# Editing an antibody Fv against a DUF4123 domain

The binder, an antibody Fv, covered a mostly helical surface on a DUF4123 domain-containing protein from Rhodanobacteraceae. One helix presented a tyrosine, a histidine and several arginines, with a second helical stretch on one side and a short strand and loop on the other. All structures were predicted, and every change in binding was computed from them rather than measured.

Target sequence: MRIVFKHEQQHIYAVLDGCMLAELPQRLQSSGCPCSCLFSGTLDPMLESAAPWLVELPAQAPFTRAILREVWNEHAGILLQTAAEIDLYTVRHHLRRFLRVSGPGGAPMLFRFYDPRAFRITVPRLRQADYKAFIGPLQGVFTEADDTVGALYFTADGAIEGQRLSFQLATTG

Starting Fv: VH: EVKLEESGGGLVQPGGSMKLSCAASGFKLEDYSMDWVRQSPEKGLEWVAEIDEYFGIIAIHYAESVKGRFTVSRDDSKSSVYLQMNSLRAEDTGIYYCSGAERAYWGQGTLVTVSA VL: QVVLTQSPGIMSASPGEKVTITCSASSSVDELYWFQQKPGTSPKLWIYSTSNLISGVPARFRGSGSGTSYSLTISRMEAEDAATYYCQQEKDGIVTFGGGTKLEIK

The two are predicted to dock like this:
């Protein structure tokens, strides 16, 4: 993940899918990494465990390397890149705006943008203005590619289908 | 650096009208929800209105105390938010703050005095 | 609309003393925030989502609570913590603030 943590004046966040990761809230609480649930209100434990969680991933935190090895290519989340002044609160505020969208026929739907499969299907079909609004205050979004080789990188001024990047995730050690 | 700067406050008689402006810089206004919050010694902090526009959705909310009298609007091309205040009352007196991203960013406020 | 009641309205604390400020809601809320305000300045968002500290807020601050009962705790009072603290909630797009708690240093 060196390409993701390339610039020391940047923050890296993950949106992790509680449906795909066992005991996610407890694991995040034990990690010492700043984190927040994207759903509002007092949730019962079942819903809280299945919810999407936003977490800041410091490059040197032991949790960062461990969780990325578990998550990548497992459909379990996406990575977000920001400038250093963009904090967890700002990212949370932005992402929560997009959890509910209008589906076919105008019906409200949960947009599971944190699922790389849903991301890759939905994002290229957005109007250019909506795509830019979705990237918003972020510098970029990293997702797994559909062939499990490398990553896709999405920026406000980049191609809406994403730029394919070659990078290694260390699998040994 | 994010900066919000309010203007347009002053003295107005009851029943009068006034329009406040908020100029934003250091961020794209379209990326955040925006609010007006007022403060007085008698009532403390009182939220007034919120406006957010994204994905073709317009979300506007008003405090019950101002509904029907105040109108919030924004112009992203001018990086500005506005509060049109009509039928002003003495209890509308206070410092009016422009605020953004669910009250994470604040201006310095503009004083509105409603007095005969 | 949800009414927030803060207690106490005013309190004093000596340096190093533990401080607890409470915020009671008339019904359940979607989001609970805390703000700090010093005289002559705008409010500052201090704690969001009940317990998350805004970047730069000292670790001696803690937010907690659920349902209708929330608190802000300072583990060891510092002189710079003297300020007025407000809780704020959001429910269905409607925002209300508590009446504030003025915290003074002894």
């Amino acid at each position: 993940m060196r390409i993701v943590f390339k610039h020391e004046q940047q923050h890296i966040y993950a949106v992790l899918d509680g449906c795909m990761l066992a005991e996610l809230p407890q694991r995040l609480q034990s990690s010492g990494c700043p984190c927040s649930c994207l759903f509002s209100g007092t949730l019962d434990p079942m819903l809280e465990s299945a919810a999407p969680w936003l977490v800041e991933l410091p490059a040197q935190a032991p949790f960062t390397r461990a969780i990325l090895r578990e998550v990548w290519n497992e459909h379990a989340g996406i990575l977000l890149q920001t400038a250093a002044e963009i904090d967890l609160y700002t990212v949370r505020h932005h992402l929560r705006r997009f959890l509910r969208v209008s589906g076919p026929g105008g019906a409200p739907m949960l947009f599971r943008f944190y699922d790389p499969r849903a991301f890759r299907i939905t994002v290229p079909r957005l109007r250019q203005a909506d795509y830019k609004a979705f990237i918003g205050p972020l510098q970029g979004v990293f997702t797994e590619a559909d062939d499990t080789v490398g990553a896709l990188y999405f920026t406000a001024d980049g191609a809406i289908e994403g730029q394919r990047l070659s990078f290694q995730l260390a699998t040994t050690g | 650096e994010v900066k919000l700067e309010e203007s347009g406050g002053g003295l107005v008689q009851p029943g009068g009208s006034m329009k406040l402006s908020c100029a934003a810089s250091g961020f794209k206004l379209e990326d955040y929800s925006m609010d007006w919050v007022r403060q007085s010694p008698e009532k403390g902090l009182e939220w007034v209105a919120e406006i957010d526009e994204y994905f073709g959705i317009i979300a506007i909310h008003y405090a019950e105390s101002v509904k029907g009298r105040f109108t919030v609007s924004r112009d992203d091309s001018k990086s500005s938010v506005y509060l049109q205040m009509n039928s002003l009352r003495a209890e509308d007196t206070g410092i009016y703050y422009c605020s953004g991203a669910e009250r994470a960013y604040w201006g310095q406020g503009t004083l509105v005095t409603v007095s005969a | 609309q949800v009414v927030l009641t803060q207690s106490p309205g005013i309190m004093s604390a000596s340096p190093g003393e533990k401080v607890t400020i409470t915020c009671s809601a008339s019904s359940s809320v979607d989001e609970l925030y805390w703000f700090q305000q010093k005289p002559g300045t705008s409010p500052k968002l201090w704690i969001y989502s009940t317990s998350n500290l805004i970047s730069g807020v000292p670790a001696r601050f803690r937010g907690s609570g659920s349902g209708t009962s929330y608190s802000l705790t300072i583990s060891r009072m510092e002189a710079e913590d003297a300020a007025t603290y407000y809780c704020q909630q959001e429910k269905d797009g409607i925002v209300t603030f508590g009446g504030g708690t003025k915290l003074e240093i002894k």

Binder residues are marked HC (heavy chain) or LC (light chain), and numbering runs sequentially along each chain. Each design was made from, and compared with, the best one so far, called the working design.

## 1. LC Y48K

LC Y48K put lysine in place of a framework tyrosine that lay against target Y89 and hydrogen-bonded to its backbone. The design ranked far lower, and the starting Fv remained the working design. The complex could not be modelled reliably, so the lysine's contacts were unknown. Removing an aromatic partner for target Y89 while bringing a positive charge near target R92 may explain the drop.

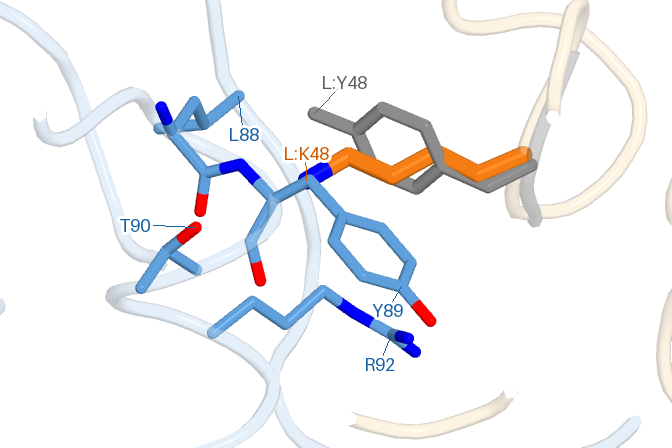
LC Y48K laid onto the earlier pose beside target L88, Y89, T90 and R92, with the old side chain gray, the new one orange and target residues blue. These views use one predicted model apiece and draw its polar contacts as dashes; the text goes by what most predictions agree on, which may be fewer bonds.

## 2. LC S49R

LC S49R replaced a CDR-L2 serine that only grazed target S36 and R92. The result was a large predicted loss, and the edit was dropped. Again, no dependable binding pose emerged. Arginine may have been too long for the space, and its charge could have repelled target R92.

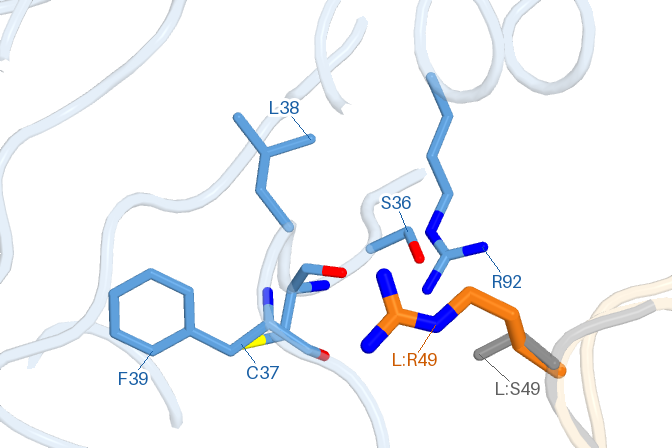
LC S49R laid onto the earlier pose, with target S36, C37, L38, F39 and R92.

## 3. LC D30S + LC Y48F

Before these edits, LC D30 in CDR-L1 shared a backbone-to-backbone hydrogen bond with target G41, and LC Y48 met target Y89 through packing and a hydrogen bond. The pair was predicted to weaken binding and was not kept.

LC S30 rested against target S40 and G41, and LC F48 against target Y89 and R92. Nearby, LC E31 lost its hydrogen bond to target S40 and its salt bridge to target R96, while LC G67 lost its backbone bond to target T42. This thinning of polar contacts probably contributed, although the cost could not be assigned to either edit.

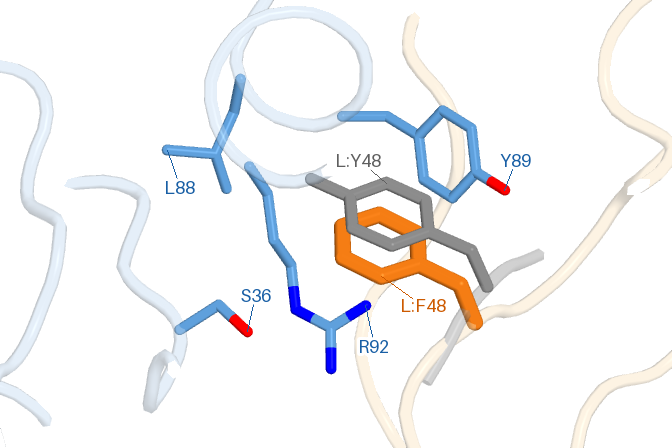
LC Y48F with target S36, L88, Y89 and R92.

## 4. HC F55R

HC F55R changed a CDR-H2 phenylalanine nestled against target F98, D130 and F134. It ranked far below the working design, so phenylalanine stayed. The arginine still touched target F98 and D130, and formed a salt bridge with the latter, but no longer packed against target F134. An ion pair was apparently poor compensation for taking a ring out of this largely hydrophobic patch, where a charged group would have to shed water.

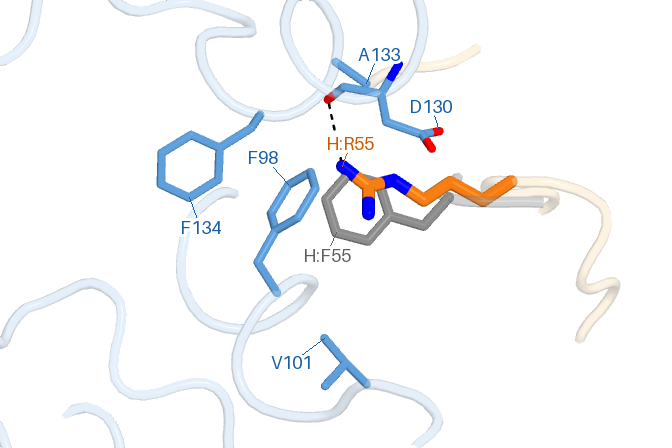
HC F55R among target F98, V101, D130, A133 and F134.

## 5. HC D31F + LC I54M

HC D31, in CDR-H1, lay against target G136 and P137 and hydrogen-bonded through its backbone to target R97. LC I54, in CDR-L2, touched target Y89. Replacing them with phenylalanine and methionine gave a predicted gain, and both edits entered the working design.

Each new residue kept the partners of the old one. A phenyl ring may suit the nonpolar glycine and proline surface better than a carboxylate does, and flexible methionine may fit more closely around target Y89. This design alone could not separate the two effects.

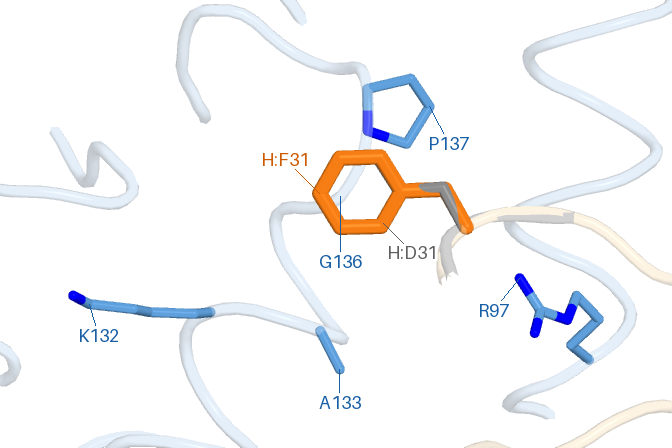
HC D31F with target R97, K132, A133, G136 and P137.

## 6. HC F31Y + HC S33T

Both edits fell in CDR-H1, where HC F31 covered target G136 and P137 and made a backbone bond to target R97, and the backbone of HC S33 bonded to target H93. The ranking was essentially unchanged, and neither edit was carried forward. Tyrosine and threonine preserved those contacts, and LC Y33 came to touch target Y89. The added hydroxyl and methyl groups seemed to be tolerated together, perhaps because the ring and the backbone bonds remained.

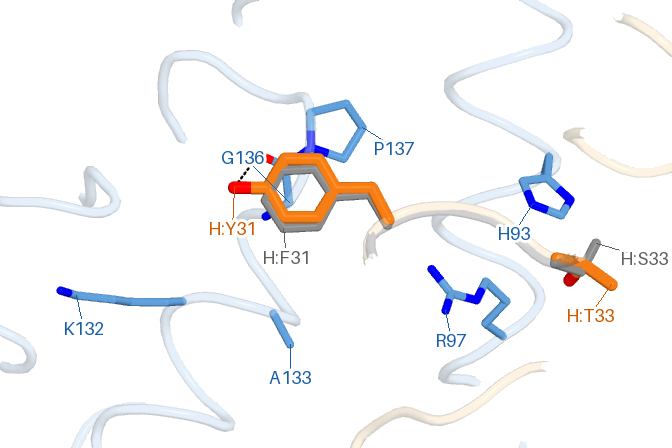
HC F31Y + HC S33T with target H93, R97, G136 and P137.

## 7. LC Y48W

LC Y48W enlarged the framework tyrosine, which by now packed against target Y89 without its earlier hydrogen bond. Predicted binding stayed about level, and tyrosine was retained. Tryptophan spread across target S36, L88, Y89 and R92, while HC Y32 lost contact with target H93. Set beside the lysine result, this suggested that the position favored an aromatic ring but had little to gain from a bigger one.

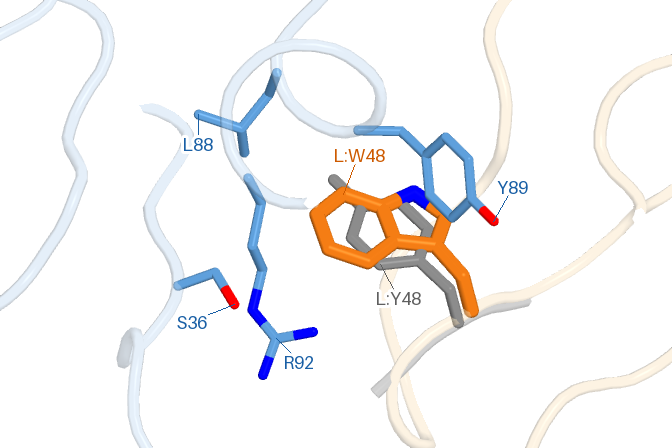
LC Y48W beside target S36, L88, Y89 and R92.

## 8. HC A101N

HC A101N altered a CDR-H3 alanine that touched target H93 and hydrogen-bonded through its backbone to target Y89. The design ranked higher and became the working design.

Asparagine kept the backbone bond, packed against target Y89 and added a hydrogen bond to target T90. LC Y33 also met target Y89. Elsewhere, target H93 lost its packing with HC Y32 and its bond to the HC S33 backbone, and LC E31 lost its bond to target S40. A short amide able to reach the threonine plausibly outweighed these losses.

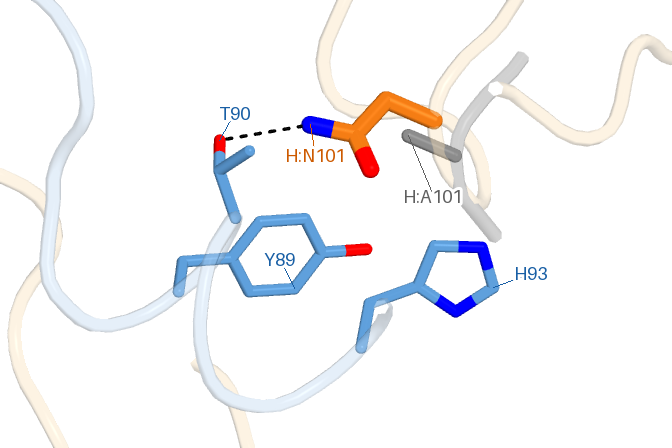
HC A101N with target Y89, T90 and H93.

## 9. HC S33D

HC S33D introduced a negative charge where the CDR-H1 serine still had a hydrogen bond to target H93. There was no clear predicted gain or loss, and serine stayed. Aspartate both bonded to and packed against the histidine, but HC N101 and LC Y33 stopped packing against target Y89. The added contact may have been offset by those lost.

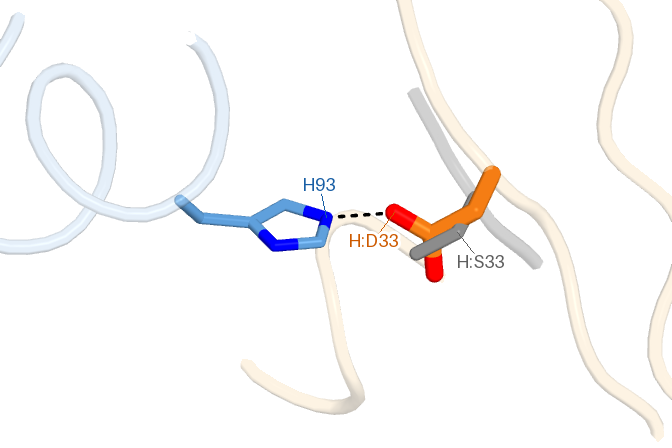
HC S33D next to target H93.

## 10. HC K28D + HC S33D

This design combined the same edit, at the serine bonded to target H93, with a charge reversal at HC K28, a CDR-H1 residue with no consistent target contact. It ranked about even with the working design and was set aside.

HC D28 found no stable partner either, and HC D33 engaged target H93 as before. HC E53 lost a backbone bond to target R97, and HC N101 lost its packing against target Y89. Simply making this loop more negative appeared to offer little, despite the target's arginines.

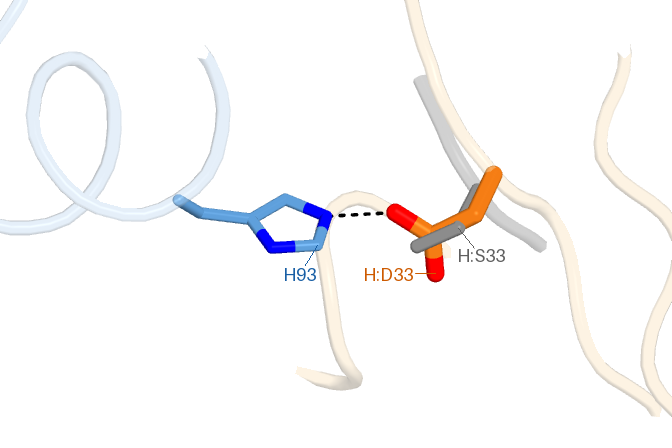
The HC S33D edit of this pair, with target H93.

## 11. HC F31D

HC F31D restored the starting aspartate where phenylalanine lay over target G136 and P137 and made a backbone bond to target R97. The reversal was predicted to weaken binding, so phenylalanine remained.

Aspartate had the same partners, so the contacts alone did not explain the difference. The likely cause was the cost of holding a charge against a nonpolar surface. By isolating this position, the result supported a role for HC F31 in the predicted gain of design 5, while leaving that of LC M54 unresolved.

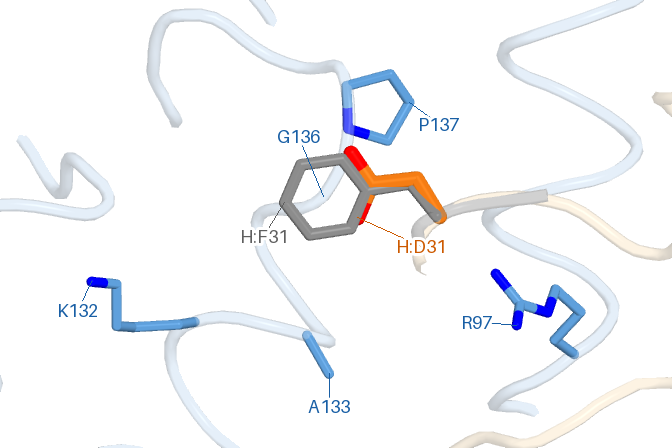
HC F31D beside target R97, K132, A133, G136 and P137.

## 12. HC Y54V

HC Y54V shrank a CDR-H2 tyrosine that leaned on target R97. The ranking hardly moved, and the edit was not adopted. Valine touched target R97 and F98, HC F55 reached target F111, and target S40 gained packing from LC D30 and a hydrogen bond from LC E31. A smaller nonpolar side chain seemed sufficient here, though the extra contacts brought no predicted benefit.

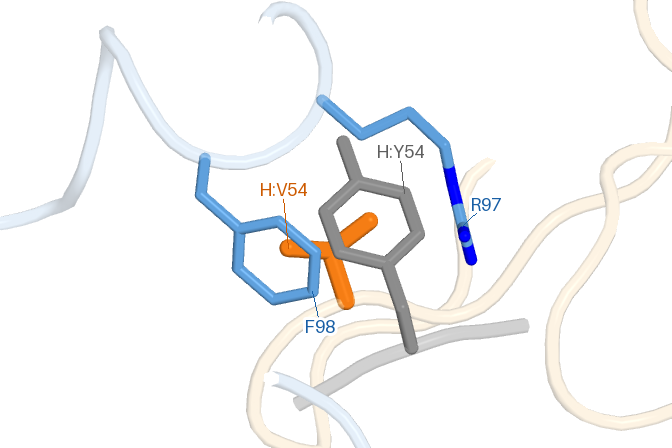
HC Y54V with target R97 and F98.

## 13. HC E102G

HC E102G removed the side chain of a CDR-H3 glutamate that rested against target H93 and bonded through its backbone to target Y89. The edit was predicted to strengthen binding and joined the working design.

The glycine backbone hydrogen-bonded to both target Y89 and H93. Meanwhile, HC E53 lost its backbone bond to target R97, and HC N101 and LC Y33 lost their packing against target Y89. Glycine's small size and conformational freedom probably let the main chain settle better against the helix.

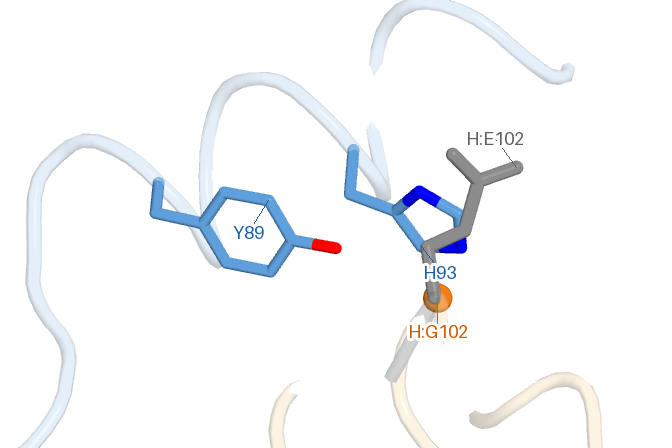
HC E102G with target Y89 and H93.

## 14. HC Y105S

HC Y105S replaced a CDR-H3 tyrosine that only brushed target T90. Predicted binding was much the same, and the working design kept its tyrosine. Serine made no lasting contact with the target, which suggested that the ring had contributed little at this edge of the interface.

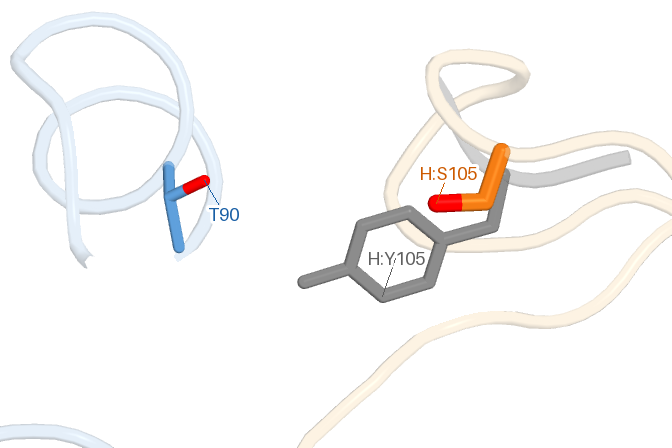
HC Y105S with target T90.

## The final design

Design 13 was the best overall and ranked far higher than the starting Fv. It carried HC D31F + HC A101N + HC E102G + LC I54M, and its interface was predicted with confidence.

Final Fv: VH: EVKLEESGGGLVQPGGSMKLSCAASGFKLEFYSMDWVRQSPEKGLEWVAEIDEYFGIIAIHYAESVKGRFTVSRDDSKSSVYLQMNSLRAEDTGIYYCSGNGRAYWGQGTLVTVSA VL: QVVLTQSPGIMSASPGEKVTITCSASSSVDELYWFQQKPGTSPKLWIYSTSNLMSGVPARFRGSGSGTSYSLTISRMEAEDAATYYCQQEKDGIVTFGGGTKLEIK

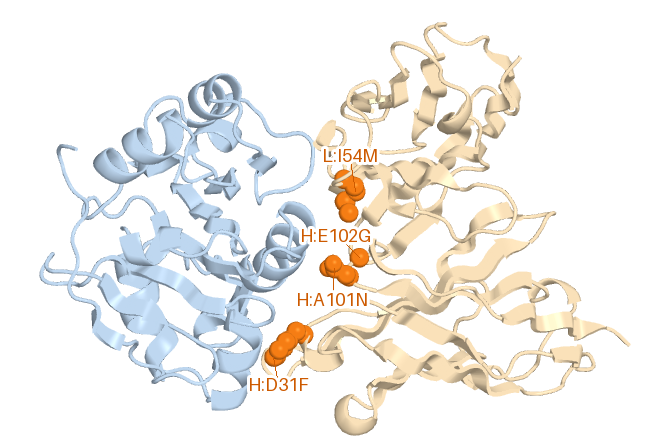
The whole final complex, with the target pale blue, the binder pale orange and the side chains that differ from the start as orange spheres.

## What the predictions favored

Along the main helix, the predictions favored surrounding target Y89 with nonpolar side chains, here LC L45, LC M54, HC A104 and a tyrosine or tryptophan at LC 48. In CDR-H3 they favored asparagine at HC 101, bonding to target T90, and glycine at HC 102, offering its backbone to target Y89 and H93.

Beside that helix, aromatic rings were preferred at HC 31, over target G136 and P137, and at HC 55, where phenylalanine ended up among target F98, V101, L126, D130 and F134. The final interface also retained salt bridges from HC D52 to target R97 and from LC E31 to target R92 and R96, although neither acidic residue was edited.

The predictions argued against positive side chains at LC 48, LC 49 and HC 55, against aspartate at HC 31, and against LC D30S + LC Y48F as a pair. The edits tried at HC 28, 33, 54 and 105 made little difference. Matching each side chain to the local surface appeared to matter more than adding contacts or charge.